Mutating a nanobody against maltose acetyltransferase

The target is maltose acetyltransferase from Corynebacterium: MIASAGWEIAHPIVVGKQAWLGAGVIVLPGVTIGERAVIGAGSVVTHDIPDDTIAYGNPARVIRTANPHTTYEL

The starting nanobody, numbered sequentially along its chain: QVQLQESGGGLVQAGGSLTLSCAVSGLTYTIKAMGWFRQAPGKEREFVAAINLKDGSTYYTDSVKGRFTISRDNAKNTVFLQMNSLKPEDTAVYYCAASGLSRYRVNTDERKYHYWGQGTQVTVSS

Modelled complex:
């Protein structure tokens, strides 16, 4: 077990429940990725990604809301 | 695109009460949490209270606990801050804020709130 003594958390990264991160995603310090958010592979996440959204790119940007009833966000 | 509008600020004597309201319009289904922040003259903006819109959980900074109550209406498009037993130290501009993040439902870090109202002045006289 890696000991946590002396570990300093200045800007934690938080990943919400059921979030899906593609391969090779980089998340910067202090970023929160929302619950059920989807991050496209190879993305660089520099800002918070809201719940129930799909984001992609470098820097990652929200490209749509993952509303299960309607996805007209273009 | 979410828009927030505060109301209910004003002048009140110490020991008195005020209710602040925050009306939310636009893409309201994208909002997962609401909070109130305040900024006194010459001080940094500070967290006051928050409510998780999914489960109704509430959180307060220590200095207002027991005196302030955050709540929401039945339609869930208006959030309130009931302020009782007001003190001169509560004098500030009060801001309504909203977050698209529900994890940890409360963040005292204003950077986790992505939409902000214009602020409403609350002045408590002795």
């Amino acid at each position: 077990m890696i000991a946590s003594a002396g570990w300093e958390i200045a800007h934690p990264i938080v990943v919400g429940k059921q979030a899906w991160l593609g391969a090779g995603v980089i998340v910067l310090p202090g970023v929160t990725i929302g619950e059920r958010a989807v991050i496209g592979a190879g993305s660089v996440v520099t800002h918070d990604i809201p719940d129930d959204t799909i984001a992609y790119g470098n820097p990652a940007r929200v490209i749509r809301t993952a509303n299960p009833h309607t996805t007209y966000e273009l | 695109q979410v828009q927030l509008q505060e109301s209910g600020g004003g002048l009140v004597q110490a020991g008195g009460s005020l209710t602040l309201s925050c009306a939310v319009s636009g893409l309201t289904y994208t909002i997962k949490a609401m909070g109130w922040f305040r900024q006194a003259p010459g001080k940094e903006r500070e967290f006051v209270a928050a409510i998780n819109l999914k489960d109704g959980s509430t959180y307060y900074t220590d200095s207002v606990k027991g005196r302030f109550t955050i709540s929401r209406d039945n339609a869930k498009n208006t959030v309130f801050l009931q302020m009782n037993s007001l003190k001169p130290e509560d004098t500030a501009v009060y801001y309504c804020a909203a977050s698209g993040l529900s994890r940890y439902r409360v963040n005292t870090d204003e950077r986790k709130y992505h939409y902000w109202g214009q602020g409403t002045q609350v002045t408590v006289s002795s």

All structures and effects on binding are computed estimates that have not been tested by experiment.

1. Problem: What does G100→L do in the binder's CDR3? Solution: It is predicted to be harmless but no improvement, and the start remains the working design. Leucine keeps the backbone hydrogen bond to target D51 and adds packing on target P50. However, the pose shifts and binder L101 loses P50, so the gain may amount to an exchange.

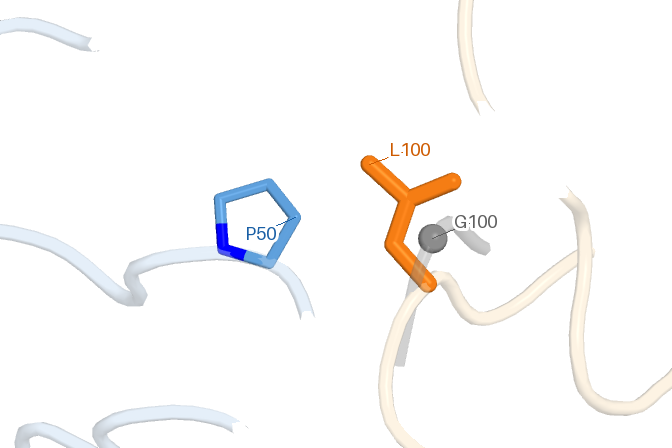
G100→L beside target P50, with the old side chain in gray, the new one in orange and target residues in blue. Here and below, any dashes link polar atoms that lie close in one sampled model; only those that persist from model to model count as bonds in the text.

2. Problem: How does S102→N fare, also in CDR3? Solution: It underperforms in silico and is dropped. Serine hydrogen-bonds to target E35 and D51, whereas the asparagine variant has no reliable placement. A small hydroxyl may fit between these acids better than a longer amide.

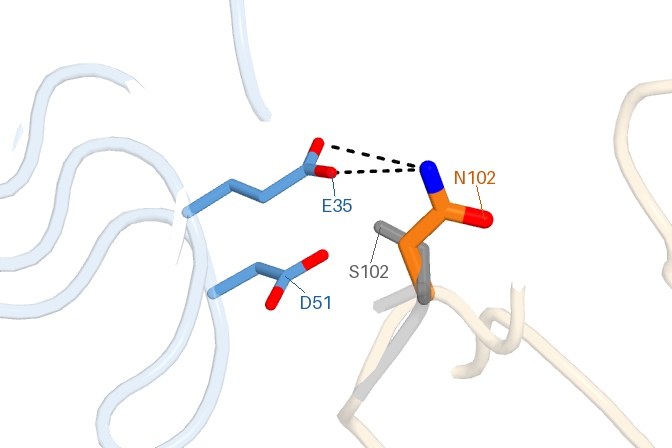
S102→N with target E35 and D51.

3. Problem: What follows from Y29→T in CDR1? Solution: The variant ranks about level and is not adopted. Tyrosine only grazes target T65 and N67, and threonine makes no lasting contact, so there seems little to lose.

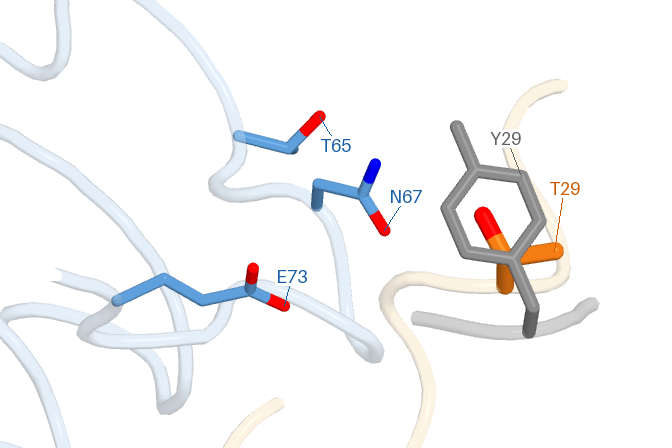
Y29→T near target T65, N67 and E73.

4. Problem: What is the effect of N107→L in CDR3? Solution: It is predicted to be helpful and enters the working design. Neither side chain holds a contact with the target. Nearby, binder R103 gains a hydrogen bond to the backbone of target V15, and binder V106 packs on target V14, suggesting an indirect effect on loop shape.

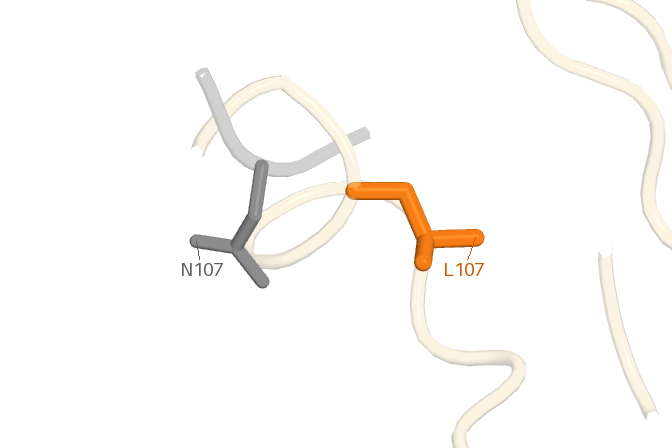
L107 after N107→L, with no target residue close enough to draw.

5. Problem: How does the design respond to L101→R in CDR3? Solution: It is predicted to bind far worse, so leucine stays. L101 packs against target T32, D48 and P50, while arginine leaves the binding pose uncertain. Even with acids nearby, this site appears to suit a compact nonpolar side chain.

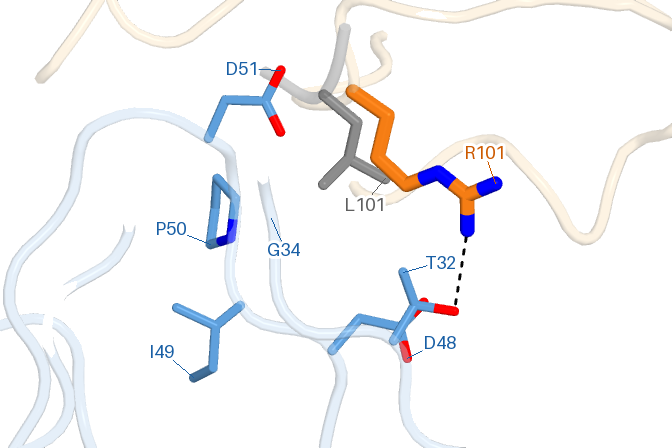
L101→R with target T32, D48, P50 and their neighbors.

6. Problem: What happens when T28→L and K32→S in CDR1 join L101→N? Solution: The set ranks far lower and is discarded. No dependable pose emerges. Binder T28 has no stable contact to lose, but the other mutations remove the leucine packing and the salt bridge from binder K32 to target D52. Their shares of the loss cannot be separated.

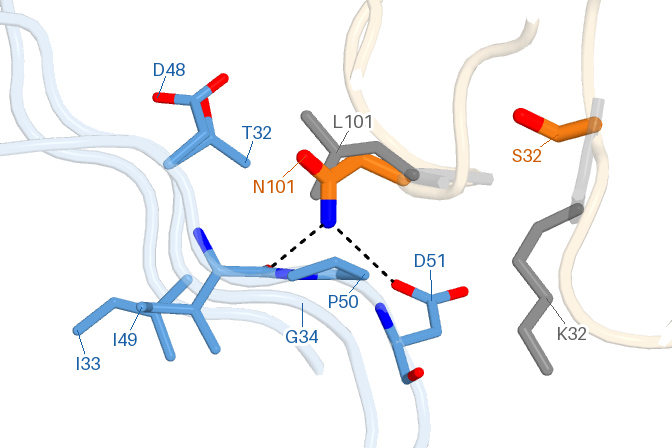
L101→N and K32→S with target residues including T32, D48, P50 and D51.

7. Problem: What about Y29→I, G100→F and L101→K together? Solution: They are predicted to be very harmful, and none is kept. The complex cannot be modeled with confidence. Putting a charge where leucine meets target T32, D48 and P50 echoes trial 5, though the other two mutations may contribute.

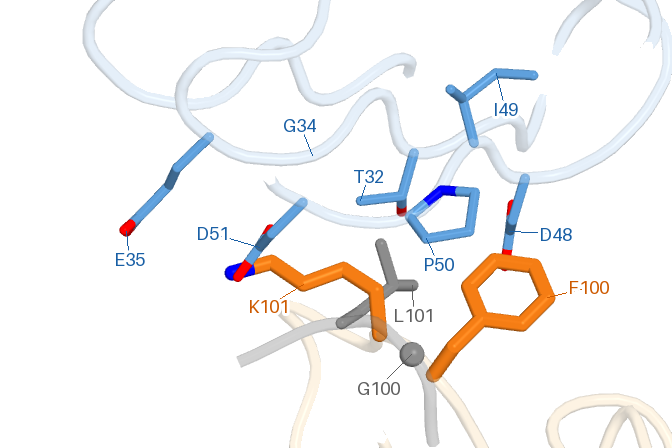
L101→K and G100→F with target residues including T32, D48, P50 and D51.

8. Problem: What does R103→I change in CDR3? Solution: It outperforms the working design in silico and is carried forward. Arginine packs on target V14 and hydrogen-bonds to the V15 backbone. Isoleucine gives up that bond but lies against target V14, G16 and E35, while binder V106 gains target T32. Close nonpolar packing seems to be worth more here than the polar link.

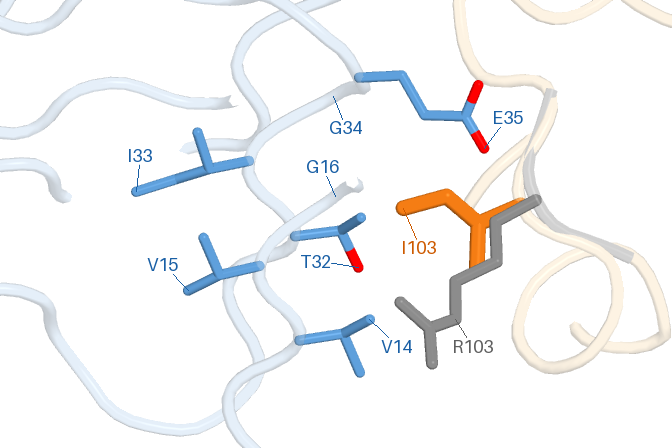
R103→I with target residues including V14, V15, G16 and E35.

9. Problem: Where does L101→F place the design? Solution: It ranks much lower and is rejected. Leucine now rests on target T32 and D48, and phenylalanine extends this to G34, I49 and P50. The added contacts do not explain the drop, though the rigid ring may fit the site awkwardly.

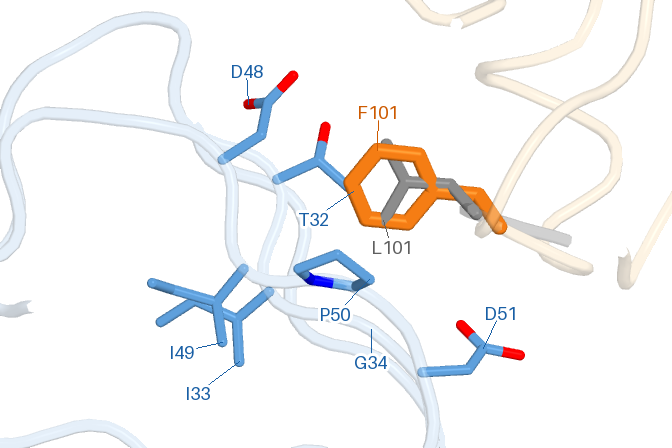
L101→F with target residues including T32, G34, D48, I49 and P50.

10. Problem: How do T28→N in CDR1 and V106→Q and R111→A in CDR3 perform together? Solution: The trio underperforms in silico and is set aside. Glutamine still packs on target V14 but swaps valine's packing on target T32 for a hydrogen bond. Alanine loses arginine's faint touch on target H11, and binder position 28 stays unengaged. Lost nonpolar packing is one possible cause, but no mutation is isolated.

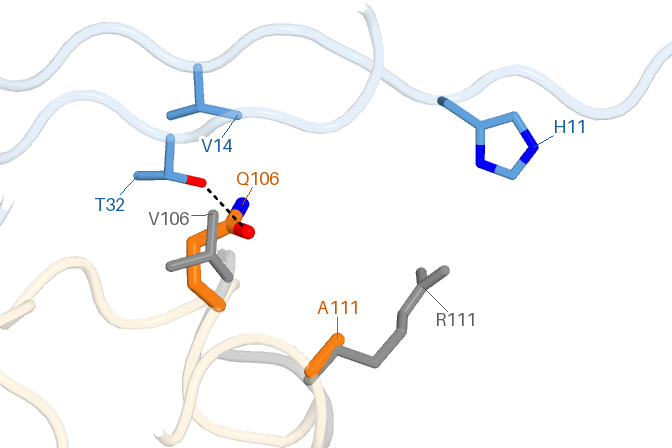
V106→Q and R111→A with target H11, V14 and T32.

11. Problem: What comes of Y29→M in CDR1? Solution: The mutation is predicted to be neutral, and tyrosine remains. Its glancing contact with target T65 disappears with no steady replacement. As with threonine, this position seems to contribute little.

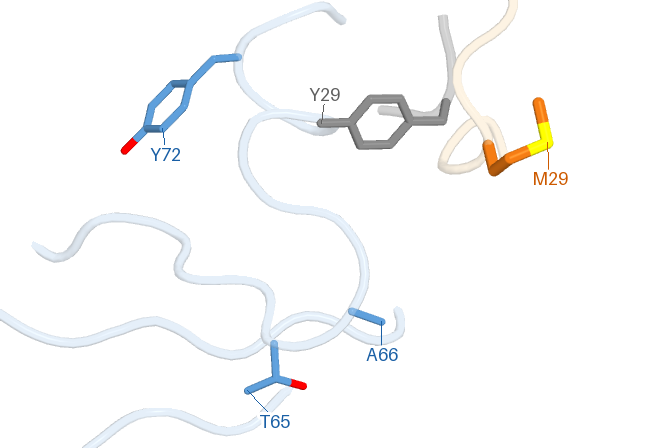
Y29→M near target T65, A66 and Y72.

12. Problem: What results from T28→I and M34→I in CDR1 with K112→Y in CDR3? Solution: This variant is predicted to bind much worse and is dropped. Its pose is unresolved. Neither CDR1 residue has a steady contact beforehand, but binder K112 hydrogen-bonds to target T32 and the G30 backbone and forms a salt bridge with target D48. Losing that network is a plausible cause, although the isoleucines could also disturb the binder.

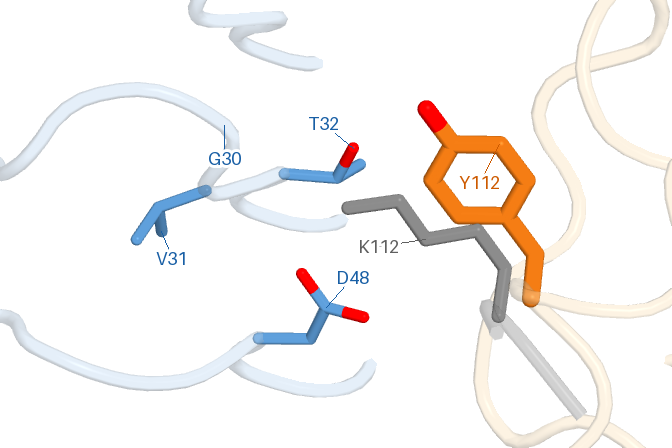
K112→Y with target G30, V31, T32 and D48.

13. Problem: What does K32→H do in CDR1? Solution: It is predicted to be harmful, so lysine is retained. Histidine preserves the packing on target D51 but loses the salt bridge to target D52. Being shorter and mostly uncharged, it is probably a poorer partner for that acid.

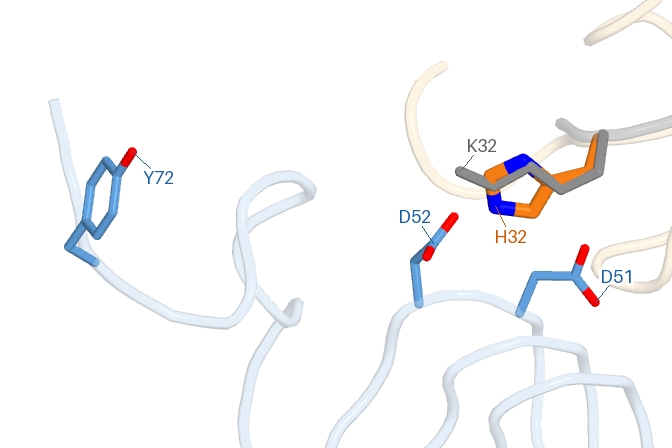
K32→H with target D51, D52 and Y72.

14. Problem: How do G100→L, Y104→D and H114→F fare together in CDR3? Solution: The combination ranks higher, and all three enter the working design. Binder L100 and F114 both pack on target P50, whose ring suits nonpolar partners, where glycine had only its backbone bond to target D51 and histidine brushed target D48. Position 104 has no stable contact either way. Binder K54 also trades an unfavorable approach to target R36 for a salt bridge with target E35. G100→L alone was neutral in trial 1, and no single mutation can be credited.

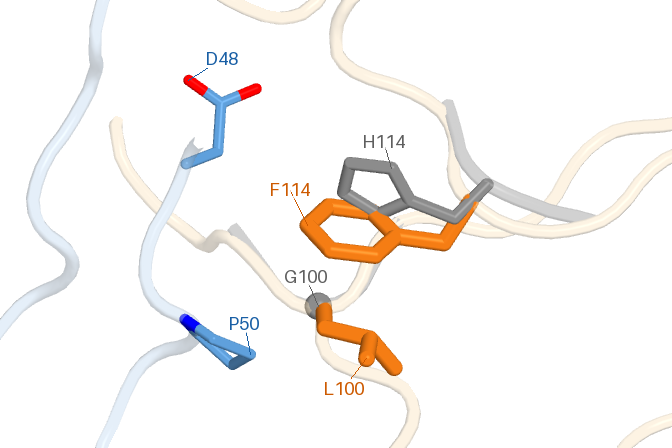
G100→L and H114→F with target D48 and P50.

15. Problem: What if L100→V, L101→M and S102→K are combined in CDR3? Solution: The design underperforms severely in silico, and the mutations are discarded. No trustworthy pose is found. The original residues pack on target T32 and P50 and hydrogen-bond to target E35 and D51, so changing all three may disrupt a closely fitted stretch.

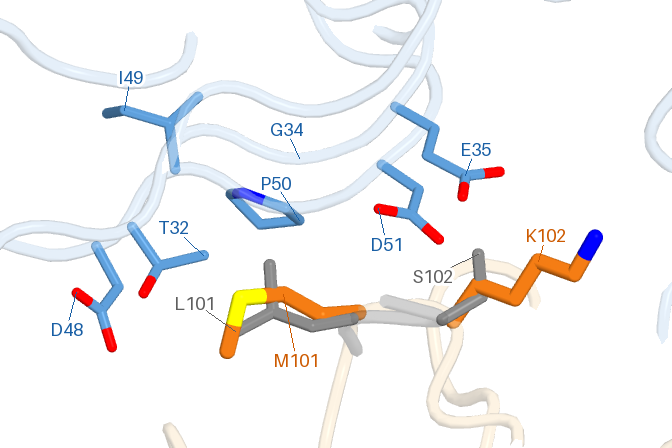
L101→M and S102→K with target residues including T32, E35, P50 and D51.

16. Problem: What does L101→M do alone? Solution: It ranks lower and is not kept. Methionine maintains leucine's packing on target T32 and P50 and adds D48, so lost contacts are not the explanation. Together with arginine and phenylalanine, it suggests that leucine's particular shape matters, beyond being nonpolar.

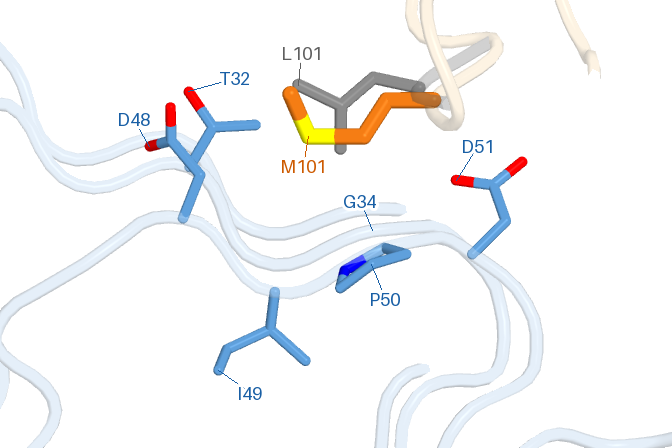
L101→M with target T32, D48, P50 and their neighbors.

17. Problem: What is the effect of L53→W in CDR2? Solution: The variant is predicted to bind worse, and leucine stays. Binder L53 packs against target L74, but tryptophan finds no steady partner. The pose shifts, and binder K54 loses its salt bridge to target E35 and approaches the like-charged target R36. The ring may be too bulky here.

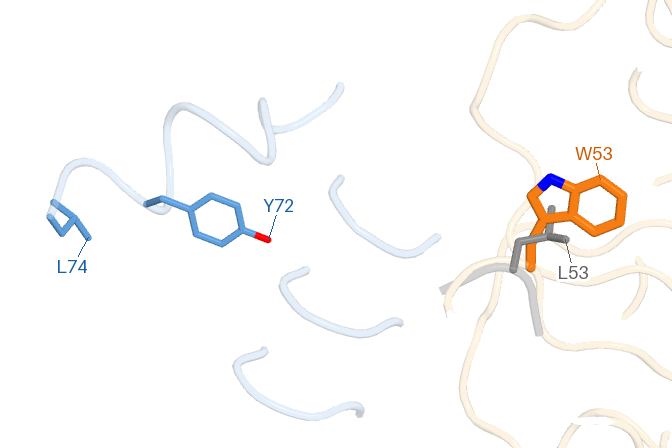
L53→W with target Y72 and L74.

18. Problem: How does L53→V compare? Solution: It underperforms in silico and is left out. Again the contact with target L74 vanishes, the pose moves, and binder K54 parts from target E35. Since both larger and smaller residues do this, leucine's length probably helps hold the arrangement.

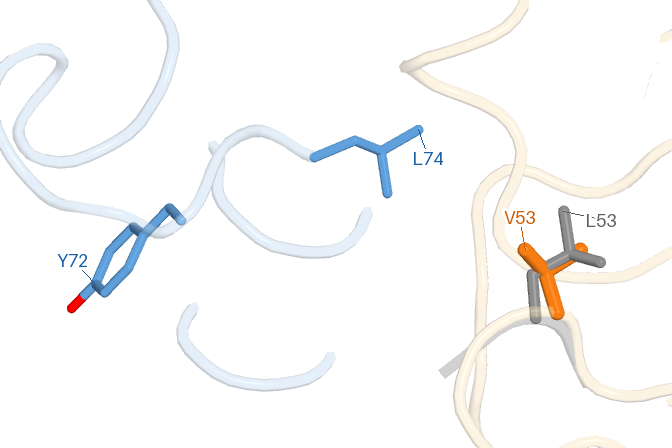
L53→V with target Y72 and L74.

19. Problem: What happens with L53→V in CDR2 plus K112→R and F114→E in CDR3? Solution: The set ranks far lower and is rejected. Valine loses target L74, and the bridge from binder K54 to target E35 breaks. Arginine keeps the links to target G30 and D48 but loses the hydrogen bond to target T32. Glutamate gives up the packing on target P50 and brings a negative charge toward an acidic region. The drop exceeds that of L53→V alone, suggesting a further cost from one or both CDR3 mutations.

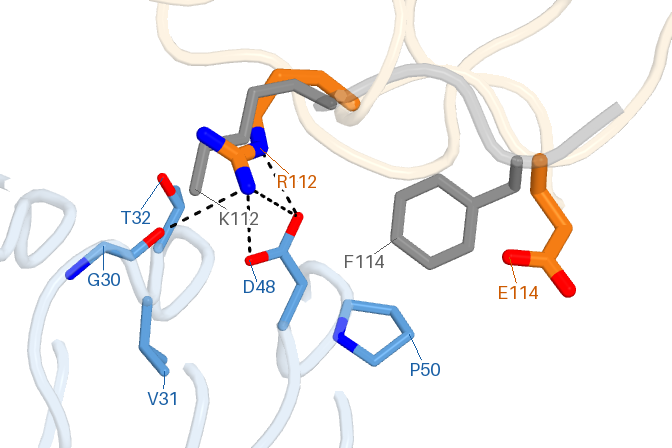
K112→R and F114→E with target residues including G30, T32, D48 and P50.

The best design is the working design from trial 14, carrying G100→L, R103→I, Y104→D, N107→L and H114→F. It ranks far higher than the start, and its interface is predicted with confidence.

Its sequence is: QVQLQESGGGLVQAGGSLTLSCAVSGLTYTIKAMGWFRQAPGKEREFVAAINLKDGSTYYTDSVKGRFTISRDNAKNTVFLQMNSLKPEDTAVYYCAASLLSIDRVLTDERKYFYWGQGTQVTVSS

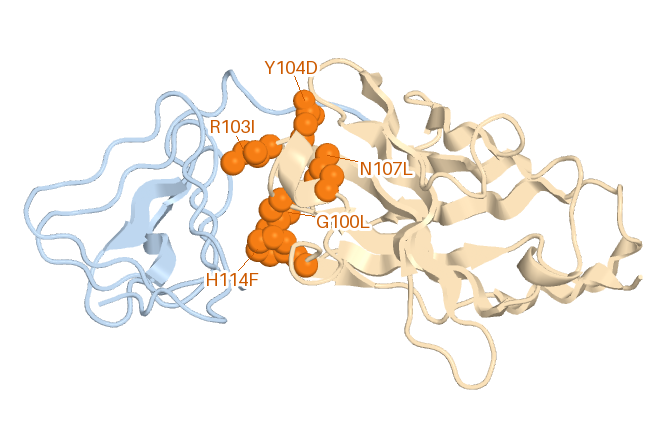
The final complex, with the target in pale blue, the binder in pale orange and side chains that differ from the start as orange spheres.

The predictions favor a binder that covers this target's loops with well-fitted nonpolar side chains, mostly from CDR3. Binder L101 belongs against target T32 and P50, with L100 and F114 also on P50, while I103 and V106 cover target V14. In CDR2, L53 meets target L74. Leucine at binder position 107 is favored too, apparently indirectly.

Around this packing, the models favor partners for the target's acids: binder K32 for D52, K54 for E35, K112 for D48, and the small hydroxyl of S102 for E35 and D51. Binder position 29 tolerates the single substitutions tried. The predictions argue against charge, an aromatic ring or even methionine at binder position 101, enlarging S102, resizing L53, or giving up the positive charge of K32. Combinations that replace K112 also fare poorly, though its role is never isolated.